The target is a bacterial ubiquitin-like domain-containing protein.

Target sequence: MRVVSVEIEDVTGAKRQRADIPDDIPLKRVLTALVTKMKLPAVSPSGSPLNYQLHHKASGRSLSESDTLSNAGIRDGAVLKIHPVVVAG

Starting minibinder: SNGLLSEDEVDKLFNTVYVLFQQYLKAKGVSQKEIDRALERFERSAKKIMKLYRKIKKRPSQRDMRAFAREVARFLRFLAREIRAADAAAAANQ

Structure prediction before any mutation:
Amino acid sequence: MRVVSVEIEDVTGAKRQRADIPDDIPLKRVLTALVTKMKLPAVSPSGSPLNYQLHHKASGRSLSESDTLSNAGIRDGAVLKIHPVVVAG
Amino acid sequence: SNGLLSEDEVDKLFNTVYVLFQQYLKAKGVSQKEIDRALERFERSAKKIMKLYRKIKKRPSQRDMRAFAREVARFLRFLAREIRAADAAAAANQ
């Protein structure tokens, strides 16, 4: 198991979290932990559930929840953006 | 106190508007590529405004207050343009 050191930032950059993330776990699990650690809201103002998505800042790529940091090619020092995604339904 | 919102309150406001804006664009049938582009611009504006807000809270100056007002006005015009564009695109696809 290898860890990758990344910086996670929210929409404004007001919430910034340095994280050491195992590079072989699904990003779905990483996102769950990050939402809790960064105290991000779980519901929209209308009460709809929110999911979160990671983007690689330098490339602009959206990272799949089923991926790992290793498979996505994310290296030490990368900046990832965590953004809320409105779910239909 | 001076009655200014905390940074956390301003951050919550931006995150709320981010969600509502995204929701509106999706409801109008805007493509995910176009939504992603608009949200990237949203983020850049929000970060710039937050930076100025922090600076003003720490050390108020007339220069920074004017810059803040300009960036907020620019941000609101951006949102209005995106909403109008989404409305127009939805009408054309009827």

All structures of the target–binder complex are computed models, and the binding outcomes are predicted from them rather than measured.

The first design combines Q22A in binder helix 1 with E43V in helix 2, and is predicted to bind worse than the starting minibinder. Originally, binder Q22 hydrogen-bonds to the backbone of target P84 and V86, while binder E43 forms a salt bridge with target K81 and a hydrogen bond to H83. Neither new side chain can make such bonds, a plausible cause, although the variant cannot be placed reliably on the target.

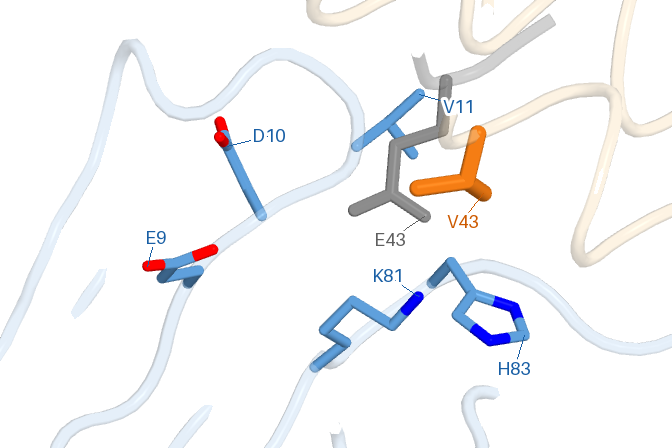
Binder E43V near target V11, K81 and H83, with the old side chain in gray, the new one in orange and target residues in blue. Here and below, any dashes link polar atoms that lie close in one sampled model; the discussion ignores those that don't recur across predictions.

T16W in helix 1 and S45A in helix 2, made on the starting sequence, are together predicted to be advantageous. Binder T16 touches only target P45, whereas tryptophan lies against P41, S44 and P45 and hydrogen-bonds to the backbone of V43 in the same target loop. Its broad ring suits a proline-rich surface and carries an NH donor. Binder position 45 has no persistent target contact before or after, so W16 is the likelier contributor, though it is not tested alone. Both mutations are carried forward.

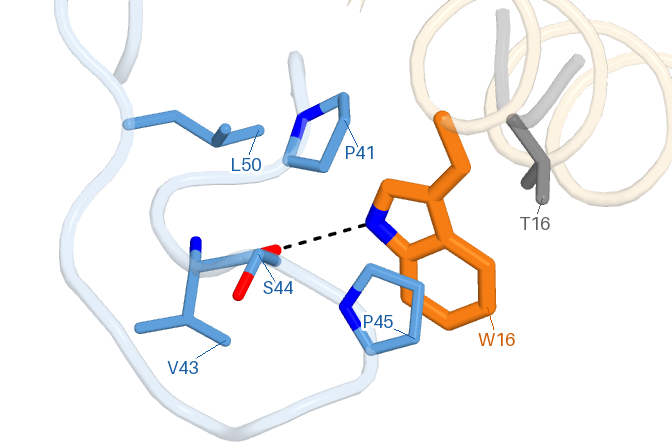
Binder T16W beside target P41, V43, S44 and P45.

Q22E in helix 1 is predicted to be tolerated, performing much like the best design so far. Glutamate still rests against target V86 but cannot donate glutamine's hydrogen bond to its backbone, which suggests that this bond adds little here. Binder Q22 is retained.

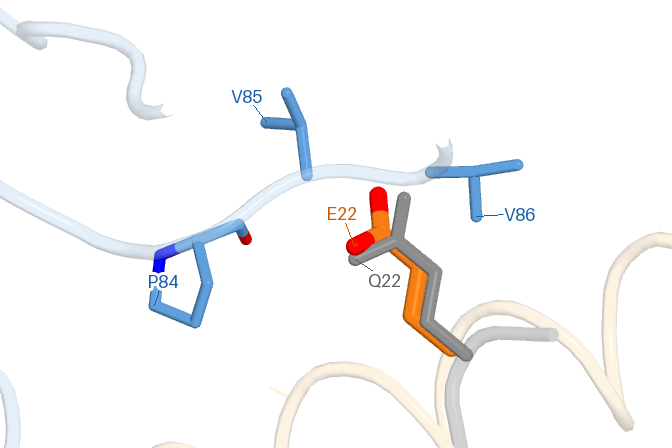
Binder Q22E beside target P84, V85 and V86.

With D11Y in helix 1, the design is predicted to bind better. The aspartate hydrogen-bonds to target T12 and pairs with K15, but also sits near the negative charge of target D10. Tyrosine instead packs against these same residues. Relief of repulsion and broader coverage of the loop probably outweigh the lost polar bonds. Nearby, binder D8 switches its salt bridge from target K15 to K39. Y11 joins the best design so far.

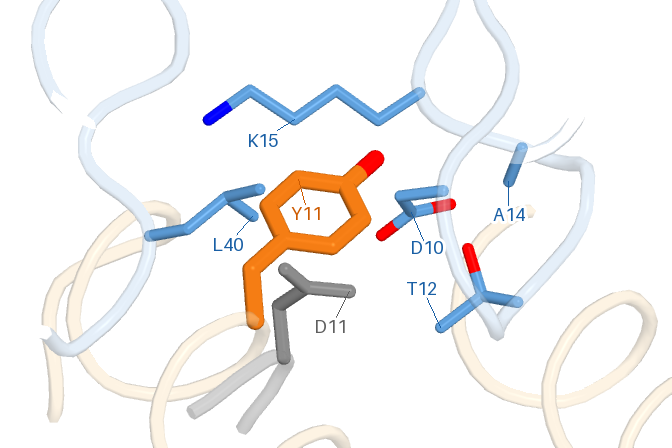
Binder D11Y with target D10, T12 and K15.

Pairing D8E with L20P, both in helix 1, is predicted to be strongly damaging. Binder position 8 keeps a salt bridge, now with target K15 instead of K39, while proline loses the leucine's contact with target P45. Proline also lacks the backbone NH needed within a helix and may distort this one, but the effects of the two mutations cannot be separated. Neither is kept.

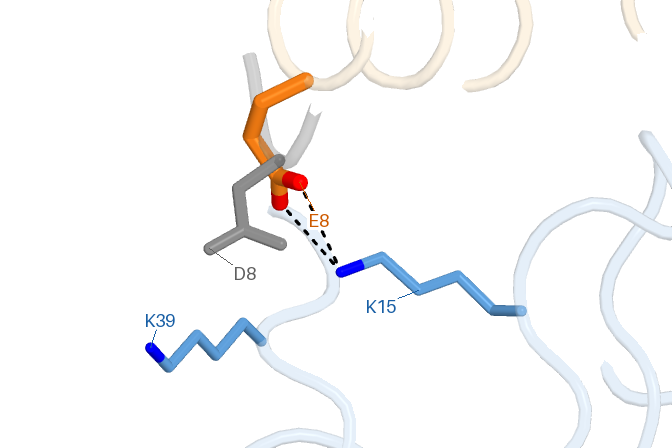
Binder D8E with target K15 and K39.

R41E in helix 2 leaves predicted binding about the same. Neither arginine nor glutamate engages the target consistently, which probably explains why reversing the charge matters so little. The mutation is not adopted.

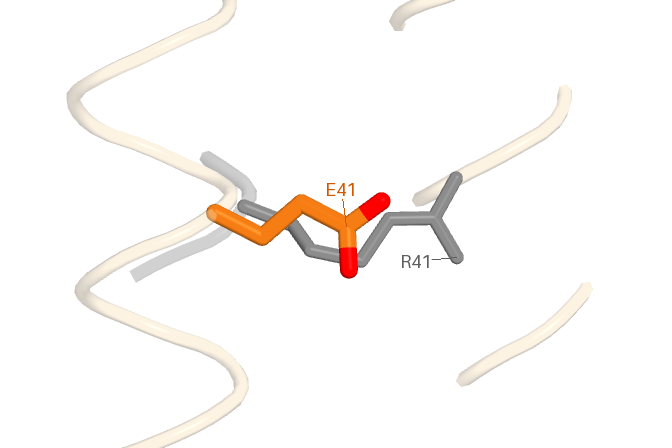
Binder R41E, with no target residue near enough to show.

The design carrying L20R in helix 1 and E43L in helix 2 is predicted to bind far worse than the best design so far and is discarded. It replaces the leucine that rests on target P45 with a charged residue and removes the carboxylate that pairs with target K81. Either change could be costly, and the model offers no dependable bound arrangement to distinguish them.

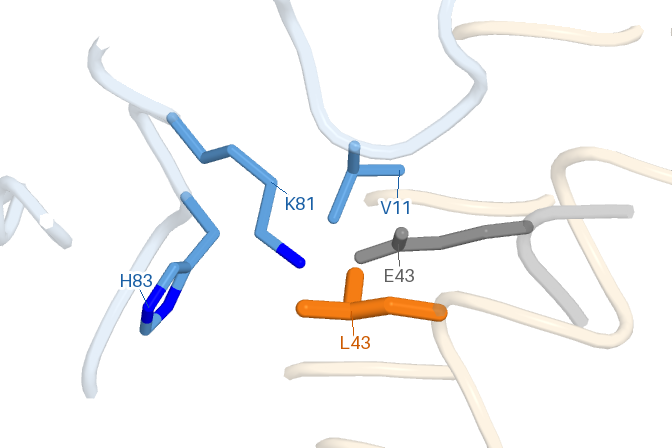
Binder E43L near target V11, K81 and H83.

On its own, A46R in helix 2 is predicted to be severely damaging. The small binder alanine sits directly against target T12, and with arginine the binder's position becomes uncertain. A long, charged side chain probably cannot fit where the helix approaches this loop so closely. Alanine stays.

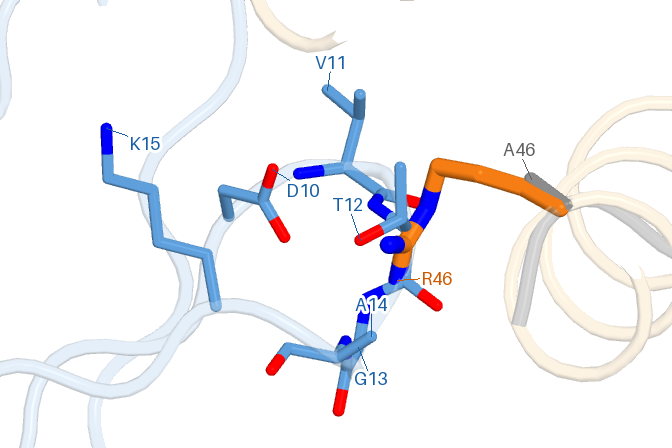
Binder A46R overlaid on the earlier design's pose, beside target residues D10 through K15.

Much worse binding is predicted for L20Y in helix 1 together with M50H in helix 2. In the best design so far, binder L20 meets target P45, and binder M50 lies across target T12 and A14. Rigid, more polar rings may fit these surfaces less well than aliphatic chains, but no reliable complex emerges to show this. Both mutations are dropped.

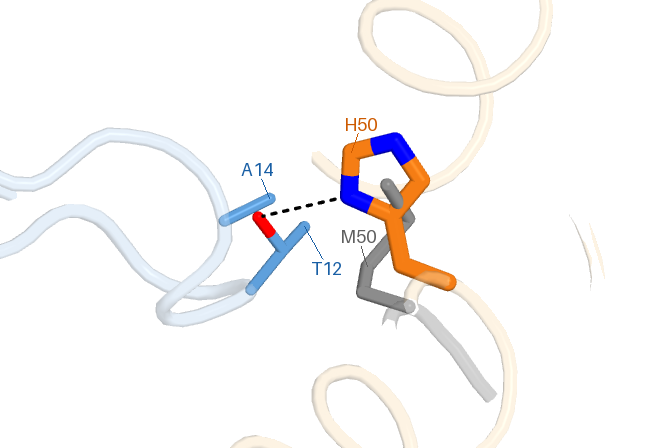
Binder M50H next to target T12 and A14.

V19A, a single mutation in helix 1, is predicted to be highly damaging. Valine reaches L50, P84, V85 and V86 on the target's strands, whereas alanine reaches only P84. The branched side chain appears to fill this hydrophobic patch in a way that a methyl group cannot, and binder V19 is retained.

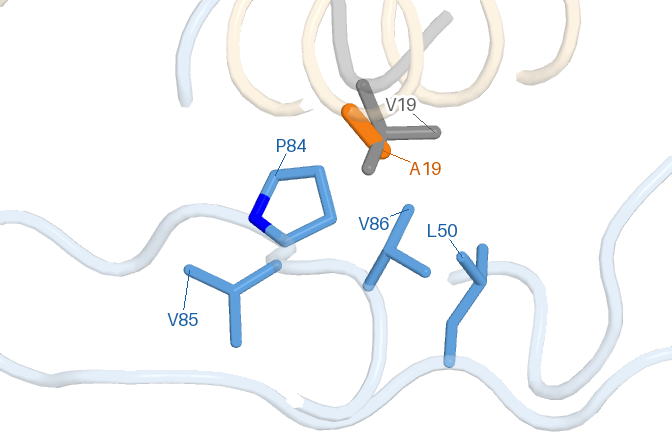
Binder V19A facing target L50, P84, V85 and V86.

Combining K12Q in helix 1 with K51L in helix 2 is predicted to be advantageous. Glutamine preserves the lysine's contact with target P41 and adds a hydrogen bond to the backbone of target K39, while binder Y11 gains contact with target A14. Removing a positive charge near K39 may also help. Binder position 51 makes no lasting target contact as either residue, though an indirect contribution remains possible. This becomes the best design so far.

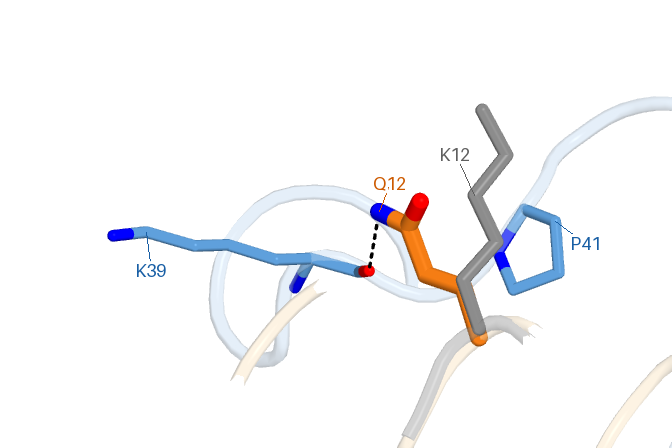
Binder K12Q beside target K39 and P41.

A design with Q23K in helix 1 and M50A in helix 2 is predicted to bind worse and is set aside. Lysine maintains the glutamine's contact with target V86, but alanine only grazes target T12 and A14, which methionine covers. Binder L51 now reaches A14, while binder Y11 loses its packing against target D10, T12 and A14. Thinner coverage of this loop is a likely cause, although Q23K may share responsibility.

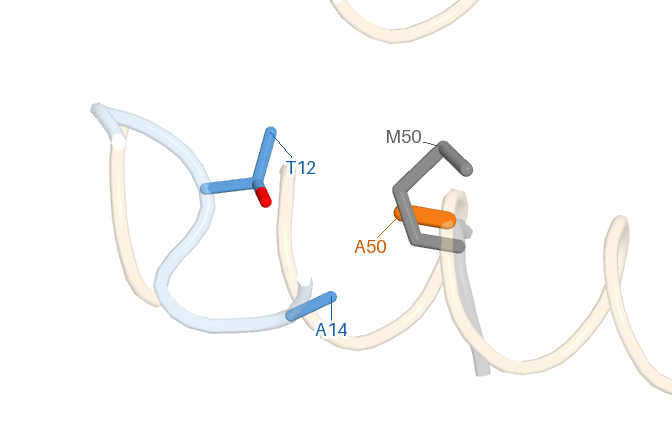
Binder M50A next to target T12 and A14.

F14S and Q23Y, both in helix 1, are jointly predicted to be very damaging. The direct contacts do not explain this, since binder position 14 still meets target T12 and position 23 still meets target V86. Neighboring contacts do shift: binder Y11, Q12 and N15 lose their packing on target T12, P41 and V11, respectively, and Y11 and N15 find new partners. The helix may therefore sit less favorably. Neither mutation is kept.

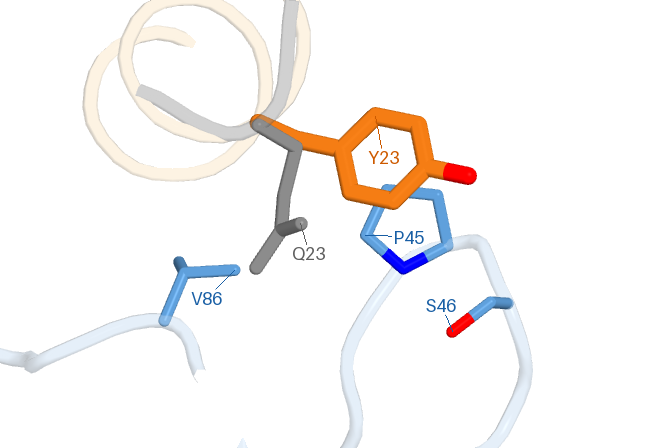
Binder Q23Y near target P45, S46 and V86, with the old binder overlaid on the new pose.

When W16T and L20K are introduced into helix 1, the binder is predicted to bind far worse. The reversion removes the ring that spans target P41, S44 and P45, and lysine replaces the binder's adjacent hydrophobic contact with P45. The variant has no well-defined placement, plausibly because its hold on this loop is weakened. Binder W16 and L20 remain.

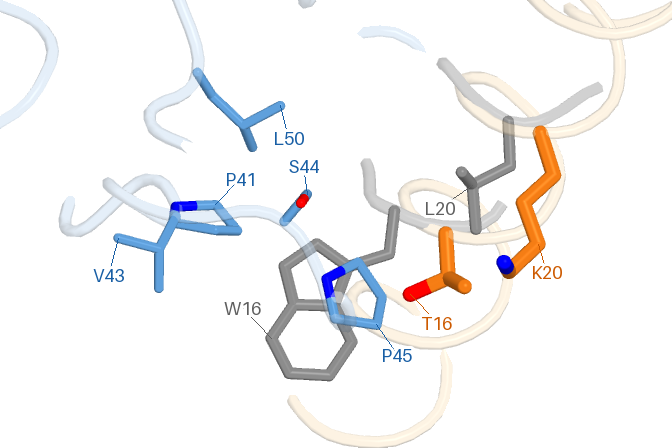
Binder W16T and L20K beside target P41, V43, S44 and P45.

E43F alone, in helix 2, is predicted to be strongly damaging and is rejected. In the best design so far, the glutamate contacts target T12 and G13 and forms a salt bridge with K81, despite lying near target E9. Phenylalanine yields no trustworthy complex. Loss of the charge pairing is a reasonable explanation that also fits the designs containing E43V and E43L, though the ring's bulk may add to the cost.

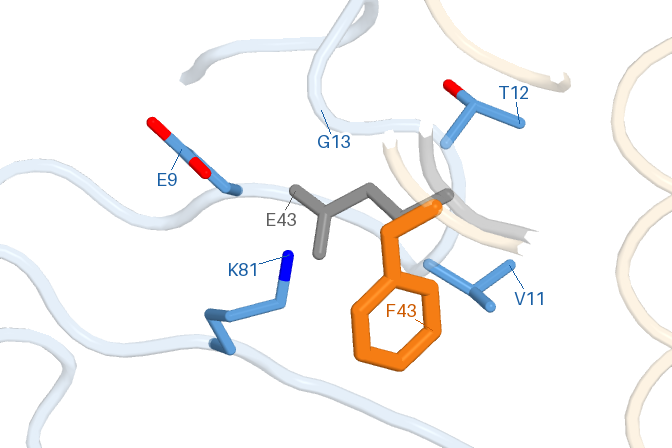
Binder E43F among target E9, T12, G13 and K81.

R41E, now made on the design that includes Q12 and L51, is predicted to be neutral. This helix 2 position of the binder again forms no regular contact with the target, and the arginine is kept.

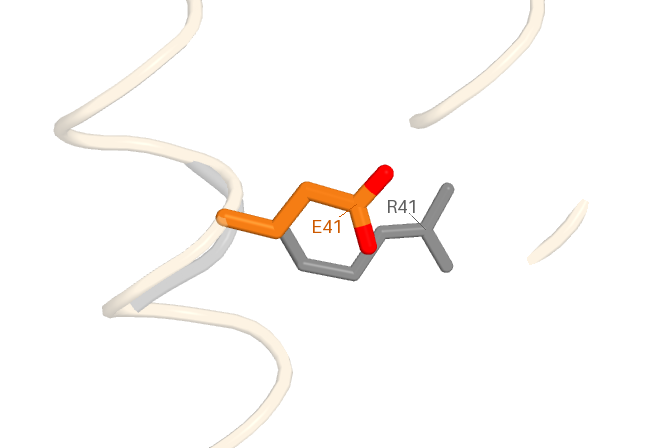
Binder R41E, with no target residue within drawing range.

In helix 3, E82Q is predicted to be tolerated, with no clear gain or loss. Neither side chain is a consistent part of the interface. A backbone hydrogen bond appears between binder K47 and target T12 without evident benefit, and the mutation is not carried forward.

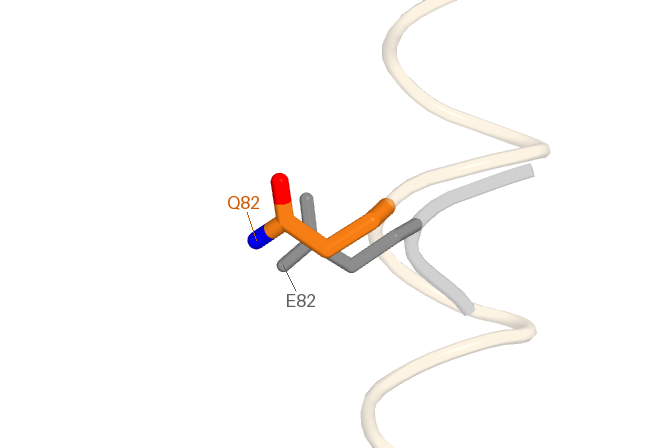
Binder E82Q, with no target residue close enough to appear.

The best design overall carries D11Y, K12Q, T16W, S45A and K51L. It is predicted to bind far better than the starting minibinder, and its interface is modeled with confidence.

Final sequence: SNGLLSEDEVYQLFNWVYVLFQQYLKAKGVSQKEIDRALERFERAAKKIMLLYRKIKKRPSQRDMRAFAREVARFLRFLAREIRAADAAAAANQ

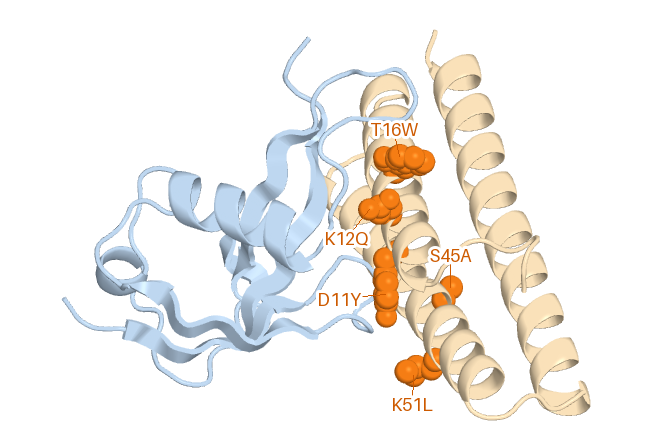
The final complex, with the target in pale blue, the binder in pale orange and side chains that differ from the start as orange spheres.

The predictions favor a binder whose helix 1 covers the target's loops and the adjoining strand surface. Binder position 11 suits a tyrosine against target D10, T12, A14 and K15, and position 19 needs more hydrophobic bulk than alanine, with valine fitting against target L50, P84 and V85. Evidence from paired mutations also supports binder W16 and L20 over the target's P41–P45 loop, and a neutral hydrogen-bonding residue, Q12, by the backbone of target K39. Binder F14, N15, Y18 and Q23 complete this face, but their individual requirements are not established.

On binder helix 2, the predictions favor glutamate at position 43 opposite target K81, a small residue at 46 against target T12, and probably methionine at 50 over target T12 and A14. They argue against hydrophobic replacements for binder E43, arginine at 46 and a shortened side chain at 19. Proline, charged or aromatic residues at binder position 20, and the F14S and Q23Y pair, also warrant caution, though none is tested alone. The charge changes at binder positions 41 and 82, away from the interface, make little predicted difference.